Side-chain replacements in a nanobody modelled against a cupin type-2 domain-containing protein

Target, a cupin type-2 domain-containing protein from Pseudomonadota (possibly one domain of a longer protein): MTRHPSIKHWRELQEPEPGRYSGSEEPLSLGSALGRHYGFARLGIHHELLPPGRRTSWPHAEETEDEFVHVLEGTPDVWLDGVLHRLQPGDSVGFKAGDGLAHTFINNTDQPVRLLCVGDTDRADNHIHYALHPERNRFIGERHWDAVPERELGDHDGLPDQLRERNGPF

Starting binder, a nanobody (VHH) of 114 residues: QVQLQESGGGLVQAGGSLRLSCAASGSITNINLMGWYRQAPGKQREFVAISIGSWIDYAGSVKGRFTISRDNAKNTVYLQMNSLEPEDTAVYYCNVDTTISSYWGQGTQVTVSA

The predicted pose of the binder on its target:
């Protein structure tokens, strides 16, 4: 017997490959695009499985899209404007559209992290600023948020520890 | 680089068992994820089993029947498939992720006859 079509477990929708940016070999989290599965026009809803030594994204801020992230399992760090903050299950972090708060989630532990991510999806008026990746800002061109509010950045480089320690040929 | 080779597929009667193997070769460092996916004709590739260190998870449709395991000395991951059903018929792919790259095998066919 099959379950009601409105009921889905995130494992059934897990992408076979991790996310990655164009031109990069860095594997990010393994996403389950729940909102896309249901055909939502306004809500982006993802489950993210974040293995040890990975981050969810390059640090960025969005002009017109709100985002909300809830920790389901594990103890990631959230990178907020260059400073790490350790989280625990039950914590949530909100990113109000237009604030320019650059962020990513990093798993520097030896256990997986699971996140529920909710936000606006695919707004035509959205622009993005990558706080530490000027090449990415140039690559995305007109989608770059060049009027991002000025914010003080701390010293953290946005990288998982394991990725920073790799200096060999890749 | 890393190369993956699956083996152990084949034709089996319903209720039977198979053991898949996936051997990794090449420059292998810092493997943090090993897993199995499958793709039946006309369907999207779907998750079957994953191992992240000691953390293990299975798709609901195979839990209790399939067991993932690994032999780190041989850089090999296994999938023991018991109580096979015709619905398990698919090409099975192994996946190995390092902290910087993801690798996939070419797949091995499993066919379960009624």
């Amino acid at each position: 017997m099959t379950r009601h079509p409105s009921i889905k477990h995130w494992r059934e929708l897990q992408e076979p490959e991790p996310g990655r940016y164009s031109g990069s070999e860095e594997p990010l989290s393994l996403g389950s695009a729940l909102g896309r599965h249901y055909g939502f026009a306004r809500l982006g809803i993802h489950h993210e499985l974040l293995p040890p030594g990975r981050r969810t994204s390059w640090p960025h801020a969005e002009e017109t899209e709100d985002e909300f992230v809830h920790v389901l399992e594990g103890t990631p760090d959230v990178w907020l404007d260059g400073v790490l903050h350790r989280l625990q299950p039950g914590d949530s972090v909100g990113f109000k559209a237009g604030d320019g708060l650059a962020h990513t989630f990093i798993n520097n532990t030896d256990q997986p992290v699971r996140l529920l991510c909710v936000g606006d999806t695919d707004r035509a008026d959205n622009h993005i600023h990558y706080a530490l990746h000027p090449e990415r800002n140039r690559f995305i061109g007109e989608r770059h948020w060049d009027a991002v509010p000025e914010r003080e950045l701390g010293d953290h480089d946005g990288l998982p520890d394991q990725l920073r320690e790799r200096n060999g040929p890749f | 680089q890393v190369q993956l080779q699956e083996s152990g597929g084949g034709l089996v009667q319903a209720g039977g068992s198979l053991r898949l193997s996936c051997a990794a070769s090449g420059s292998i460092t810092n493997i943090n994820l090993m897993g199995w996916y499958r793709q039946a004709p006309g369907k999207q590739r779907e998750f079957v089993a994953i191992s992240i260190g000691s953390w293990i998870d299975y798709a609901g449709s195979v839990k209790g029947r399939f067991t993932i395991s690994r032999d780190n000395a041989k850089n090999t991951v296994y999938l023991q498939m018991n109580s096979l059903e015709p619905e398990d018929t698919a090409v099975y792919y192994c996946n190995v992720d390092t902290t910087i790259s993801s690798y996939w095998g070419q797949g091995t066919q499993v066919t379960v006859s009624a």

The site examined on the target consisted largely of loops, including the stretches from Gln14 to Pro18 and from Pro51 to Arg54, together with Pro112 and Arg166. Strands contributed Leu30, Leu49 and Glu73, and helices contributed Arg11, Gln162 and Leu163. Residues were numbered sequentially along each chain, without an antibody numbering scheme.

All structures described here, and every gain, loss or lack of change in binding, were computed rather than measured. Each variant was made from the best design at that point, termed the current lead, and compared with it. The first lead was the starting nanobody, which could not be placed on the target with confidence.

For I100L, in CDR3, the prediction was that binding stayed about level. The binder had no reliable placement with either Ile100 or Leu100, so no contacts could be compared. Exchanging one aliphatic isomer for the other preserved size and hydrophobicity and only moved the branch point of the side chain. The starting sequence remained the current lead.

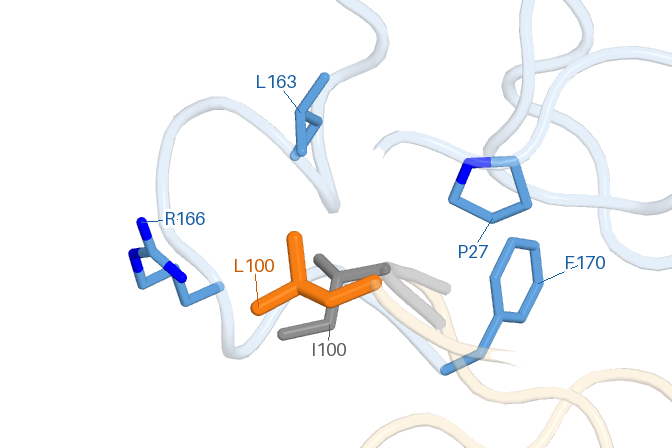
The I100L replacement near target Pro27, Leu163, Arg166 and Phe170, with the old side chain in gray, the new one in orange and target residues in blue. These views use one predicted model apiece and draw its polar contacts as dashes; some don't hold up in repeat predictions, and the text doesn't count them.

Versus the current lead, the T99V variant was predicted to be the stronger binder. The design with Thr99 had lacked a dependable pose, whereas Val99, in CDR3, packed against the target's helical Gln162 and Leu163. Valine has nearly the shape of threonine but carries a methyl group in place of the hydroxyl. A fully nonpolar side chain was presumably easier to bury against the leucine and the aliphatic part of the glutamine. T99V was carried forward.

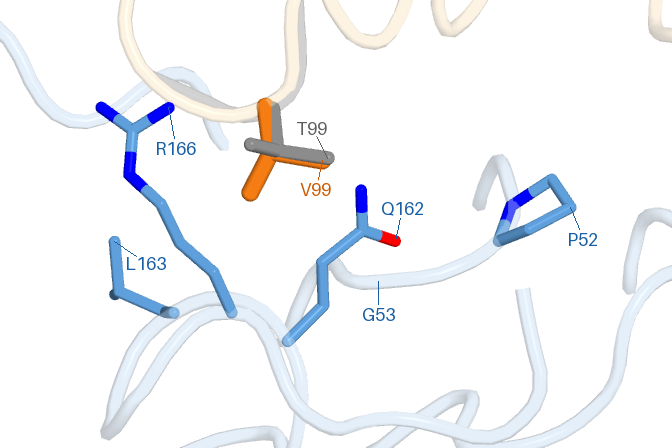
The T99V replacement with target Pro52, Gly53, Gln162, Leu163 and Arg166.

Judged against the current lead, the modelled hold of the I52P variant on the target was far looser. The binder's Ile52, in CDR2, had rested against Pro51, Pro52 and Pro112 of the target, and with proline in its place no convincing complex was obtained. Proline rings offer a nonpolar surface well suited to a branched aliphatic partner. The replacement probably withdrew that packing, and may also have distorted CDR2 by restricting the backbone and removing its amide hydrogen. Ile52 was kept.

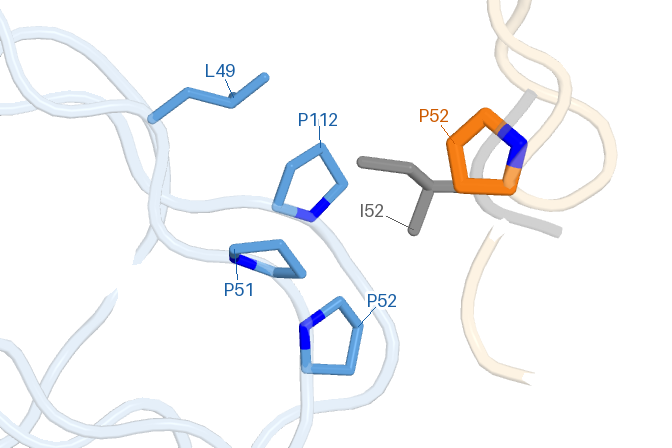
The I52P variant laid onto the earlier design's pose, with target Leu49, Pro51, Pro52 and Pro112.

Modelling suggested that, upon I50Y, the binder lost affinity for the target. Ile50, in CDR2, had only grazed the target's strand residues Leu30 and Leu49, and the tyrosine variant could not be positioned reliably. Since there had been little contact to lose, the likelier cause was that a large, rigid ring with a polar tip fitted poorly beside these leucines. The replacement was discarded.

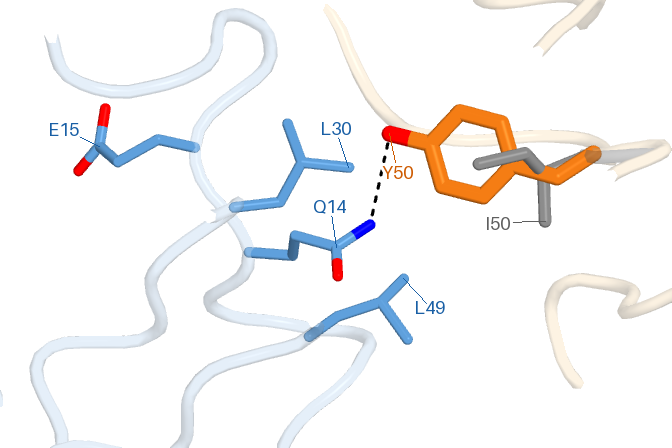
The I50Y replacement with target Gln14, Glu15, Leu30 and Leu49.

For this binder, I50L was predicted to be roughly neutral for binding. Leu50 kept a marginal contact with target Leu49 but no longer reached Leu30, and elsewhere the binder's Ile100 ceased to pack on target Arg166. Neither loss had an evident cost. Taken with the tyrosine result, this suggested that position 50 accommodated a medium-sized aliphatic residue without depending on its exact shape. The current lead retained Ile50.

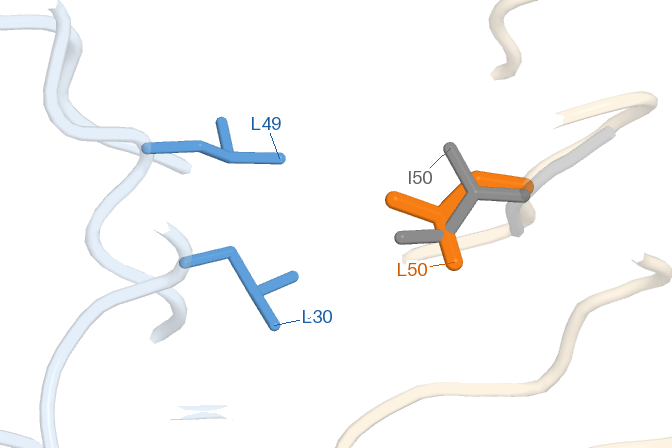
The I50L replacement with target Leu30 and Leu49.

The computed verdict on D57I was that binding fell sharply. Asp57, in CDR2, had lain against the target's helical Arg11 and formed a salt bridge with it, while the isoleucine variant had no credible binding mode. Isoleucine can offer neither a charge nor a hydrogen-bond acceptor to a guanidinium group, so the arginine was probably left without a polar partner. Asp57 stayed in the current lead.

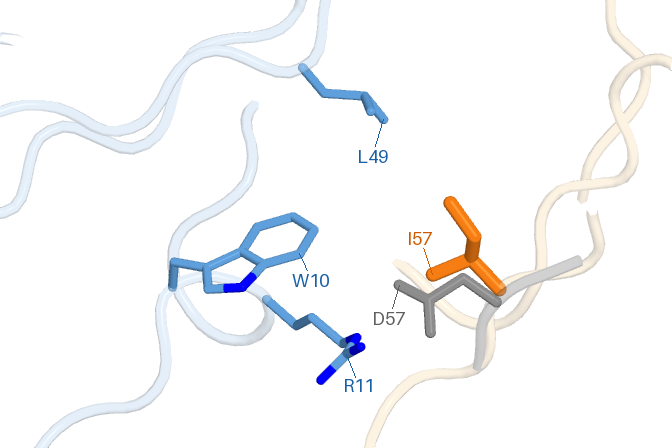
The D57I variant superimposed on the earlier design's pose, with target Trp10, Arg11 and Leu49.

Compared with the current lead, the W55H variant was expected to be a much weaker binder. Trp55, in CDR2, had packed on target Leu49 and Pro112 while hydrogen bonding to Glu73. With His55, the placement of the nanobody became uncertain. Histidine is also aromatic and can donate a hydrogen bond, but its smaller ring probably could not cover the nonpolar surface and reach the glutamate at once. The variant was not pursued.

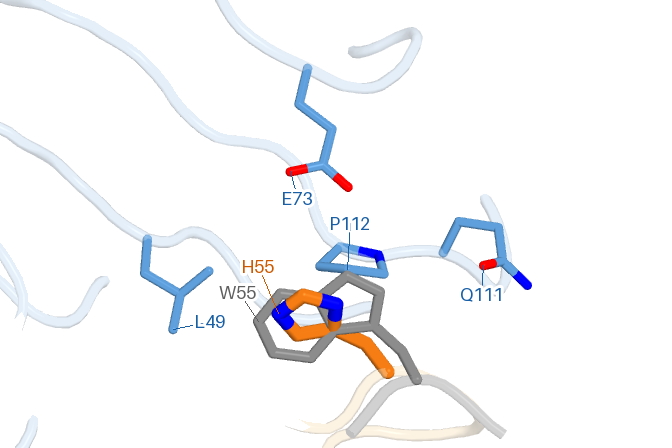
The W55H replacement with target Leu49, Glu73, Gln111 and Pro112.

The predicted grip of the I100V variant was neither appreciably firmer nor looser than that of the current lead. Ile100 had packed on target Arg166, and Val100 kept this contact while also meeting Phe170. The added contact brought no clear benefit, perhaps because it was offset by the smaller surface of valine. As with the earlier leucine, the choice among aliphatic side chains at this CDR3 position appeared to matter little. Ile100 was left in place.

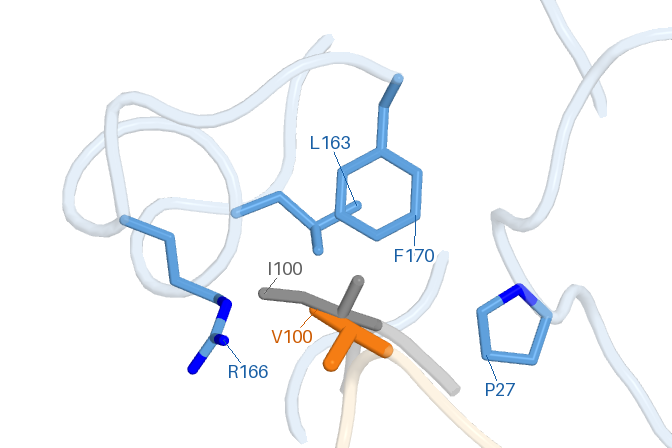
The I100V replacement with target Pro27, Leu163, Arg166 and Phe170.

Modelling indicated that, upon W55L, the binder lost much of its affinity. No trustworthy pose replaced the one in which Trp55 had engaged target Leu49, Pro112 and Glu73. Leucine is hydrophobic, but it lacks both the broad face of the indole and its NH donor. Because neither histidine nor leucine sufficed, the site seemed to call for the size, nonpolar surface and hydrogen bonding that tryptophan combines. Trp55 was retained.

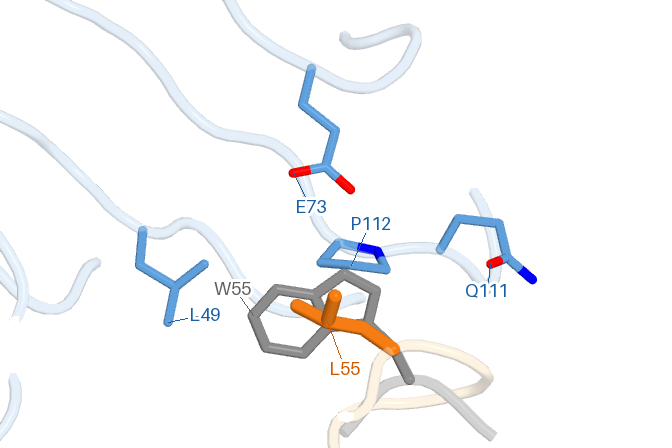
The W55L replacement with target Leu49, Glu73, Gln111 and Pro112.

In this binder, L33I was predicted to hinder binding. Leu33, in CDR1, had made only glancing contact with target Leu30, Pro51 and Arg54, yet the isoleucine variant could not be placed with any certainty. Such light contacts did not explain the result. One possibility was that branching next to the backbone disturbed the conformation of CDR1 or its packing within the nanobody. The current lead was unchanged.

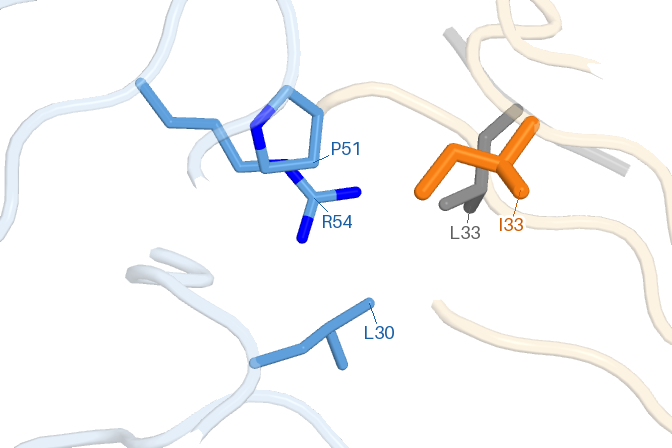
The L33I replacement with target Leu30, Pro51 and Arg54.

For D57N, the prediction was a steep drop in binding. The packing and salt bridge between Asp57 and target Arg11 gave way to a model with no well-defined pose. Asparagine preserves the length of aspartate but removes its charge and turns one acceptor into a donor. At this short reach, a neutral amide apparently could not hold the arginine in place of the carboxylate. The replacement was dropped.

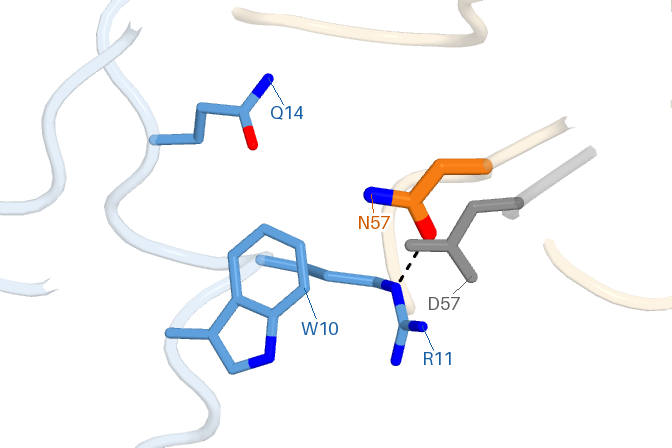
The D57N replacement with target Trp10, Arg11 and Gln14.

Versus the current lead, the D97Q variant was computed to be a far stronger binder. Asp97, in CDR3, had packed on target Arg54 and formed a salt bridge with it. Gln97 still lay against Arg54, now hydrogen bonding to it, and also packed on Pro18. New hydrogen bonds appeared elsewhere, from the binder's framework Tyr37 to target Gln14, and from its Ser102 and Trp104 to target Glu17.

Giving up a salt bridge was thus compatible with a large predicted gain. A longer, neutral side chain may have satisfied the arginine while removing a negative charge from the vicinity of Glu17, allowing the target loop to settle against the nanobody. D97Q joined T99V in the current lead.

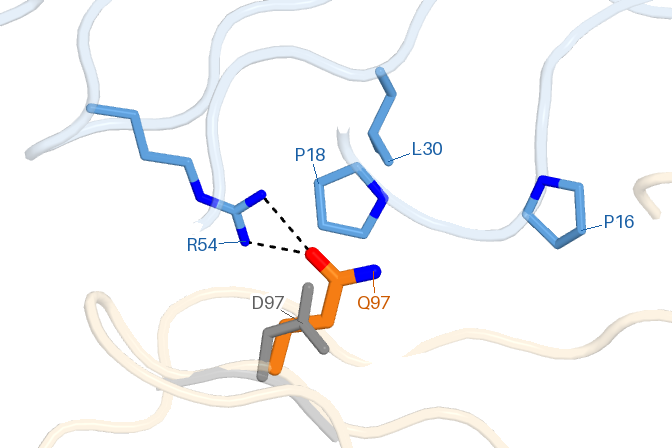
The D97Q replacement with target Pro16, Pro18, Leu30 and Arg54.

Judged against this lead, the D57Q variant held the target about as firmly in the model. Gln57 preserved the packing on target Arg11 and replaced the salt bridge of Asp57 with a hydrogen bond. A negative charge was therefore not indispensable here, and the extra methylene may have let glutamine reach the arginine where asparagine could not. However, only glutamine was tested in the presence of Gln97, so the improved interface might also have made this position more forgiving. Asp57 was kept.

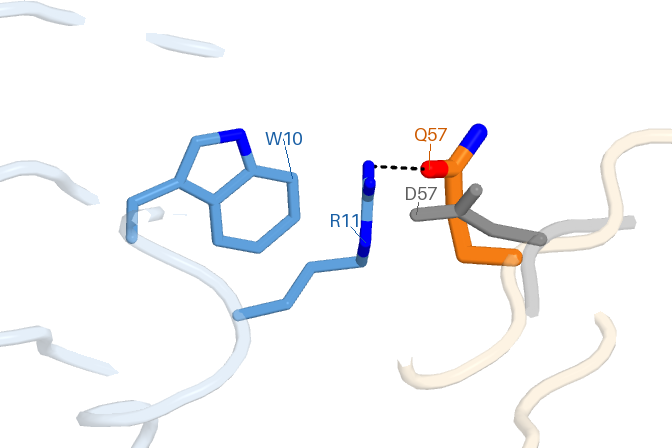
The D57Q replacement with target Trp10 and Arg11.

Modelling suggested that, upon N30Q, the binder essentially retained its affinity. Asn30, in CDR1, had just brushed target Arg166, and Gln30 brushed both Arg166 and Gln162. Lengthening the amide side chain created no substantial interaction, consistent with a position at the rim of the interface. The current lead kept Asn30.

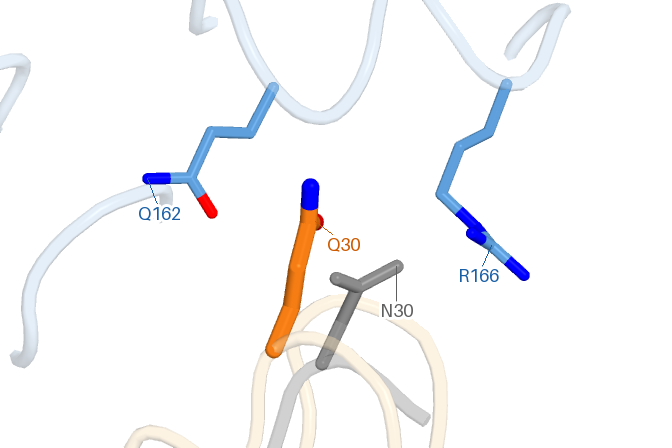
The N30Q replacement with target Gln162 and Arg166.

For this binder, N32I was predicted to help binding. Asn32, in CDR1, had hydrogen bonded to target Arg54 and to the backbone of target Pro52, whereas Ile32 made only light contact with Pro51, Pro52 and Arg54. At the same time, the backbone of the binder's Thr98 and Val99 gained hydrogen bonds to Arg54. The binder's Ile52 lost its packing on target Pro51, and Gln97 lost its packing on Pro18 and Arg54.

The benefit was hard to attribute to the sparse contacts of the isoleucine itself. More plausibly, removing the asparagine freed Arg54 to engage the CDR3 backbone, while leaving a nonpolar side chain next to the prolines. N32I was carried forward.

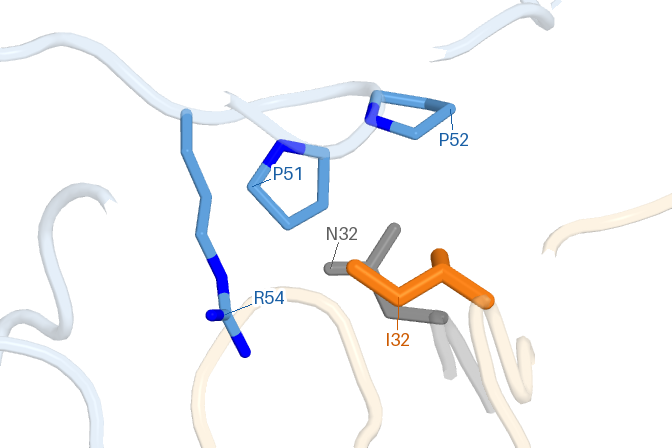
The N32I replacement with target Pro51, Pro52 and Arg54.

The computed verdict on S102R was that binding declined. Ser102, in CDR3, had hydrogen bonded to target Glu17. Arg102 formed a salt bridge with that glutamate and packed on Pro18, but it also brought a positive charge close to target Arg20. The repulsion, perhaps with the cost of ordering a long side chain, apparently outweighed the new interactions. Ser102 was retained.

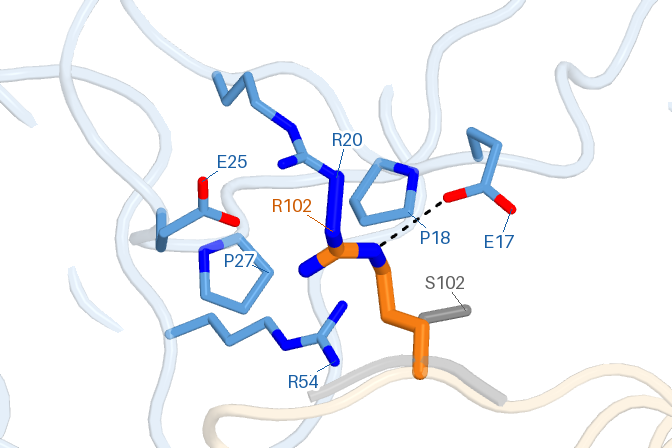
The S102R replacement with target Glu17, Pro18, Arg20, Glu25, Pro27 and Arg54.

The best design overall carried N32I+D97Q+T99V. It was predicted to bind far better than the starting nanobody, and its interface was modelled with confidence.

Final sequence: QVQLQESGGGLVQAGGSLRLSCAASGSITNIILMGWYRQAPGKQREFVAISIGSWIDYAGSVKGRFTISRDNAKNTVYLQMNSLEPEDTAVYYCNVQTVISSYWGQGTQVTVSA

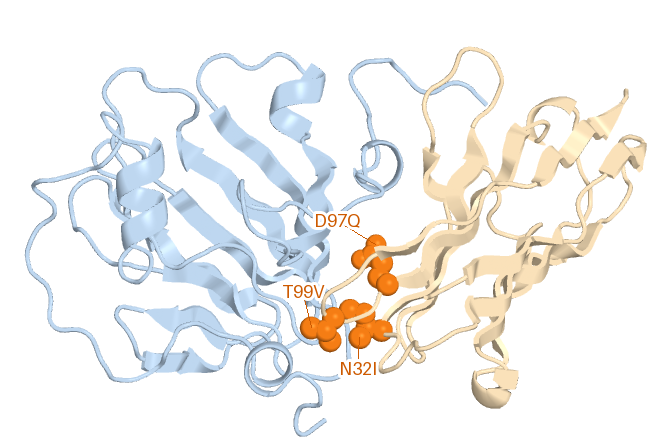
The whole final complex, with the target in pale blue, the binder in pale orange and the side chains that differ from the start as orange spheres.

Taken together, the predictions favored a binder that met the target's leucine and proline surfaces with closely fitting nonpolar groups and gave its charged residues well-placed polar partners. In CDR2, they favored isoleucine at position 52 against target Leu49, Pro52 and Pro112, and tryptophan at 55 to pack on Pro112 and hydrogen bond to Glu73. Position 57 needed a side chain able to engage target Arg11, either aspartate or, in the one background tested, glutamine. The binder's framework Phe47 packed on the same arginine.

Around target Arg54, the models preferred neutral glutamine at binder position 97 and isoleucine at 32, with the backbone of residues 98 and 99 supplying hydrogen bonds. Position 99 favored a small nonpolar valine, which in the final complex packed on target Gly53 and Gln162. The target loop from Gln14 to Glu17 was held by the small, uncharged Ser102 and by framework Tyr37 and Trp104, although these aromatic residues were not varied. Conservative changes were tolerated at positions 50 and 100, and also at 30, where asparagine hydrogen bonded to target Asn167 in the final model.

The predictions disfavored proline at binder position 52, smaller substitutes for Trp55, isoleucine or asparagine at 57, a bulky tyrosine at 50, isoleucine at 33, and a positive charge at 102 beside target Arg20. They favored a salt bridge only where the surrounding residues also suited the charge.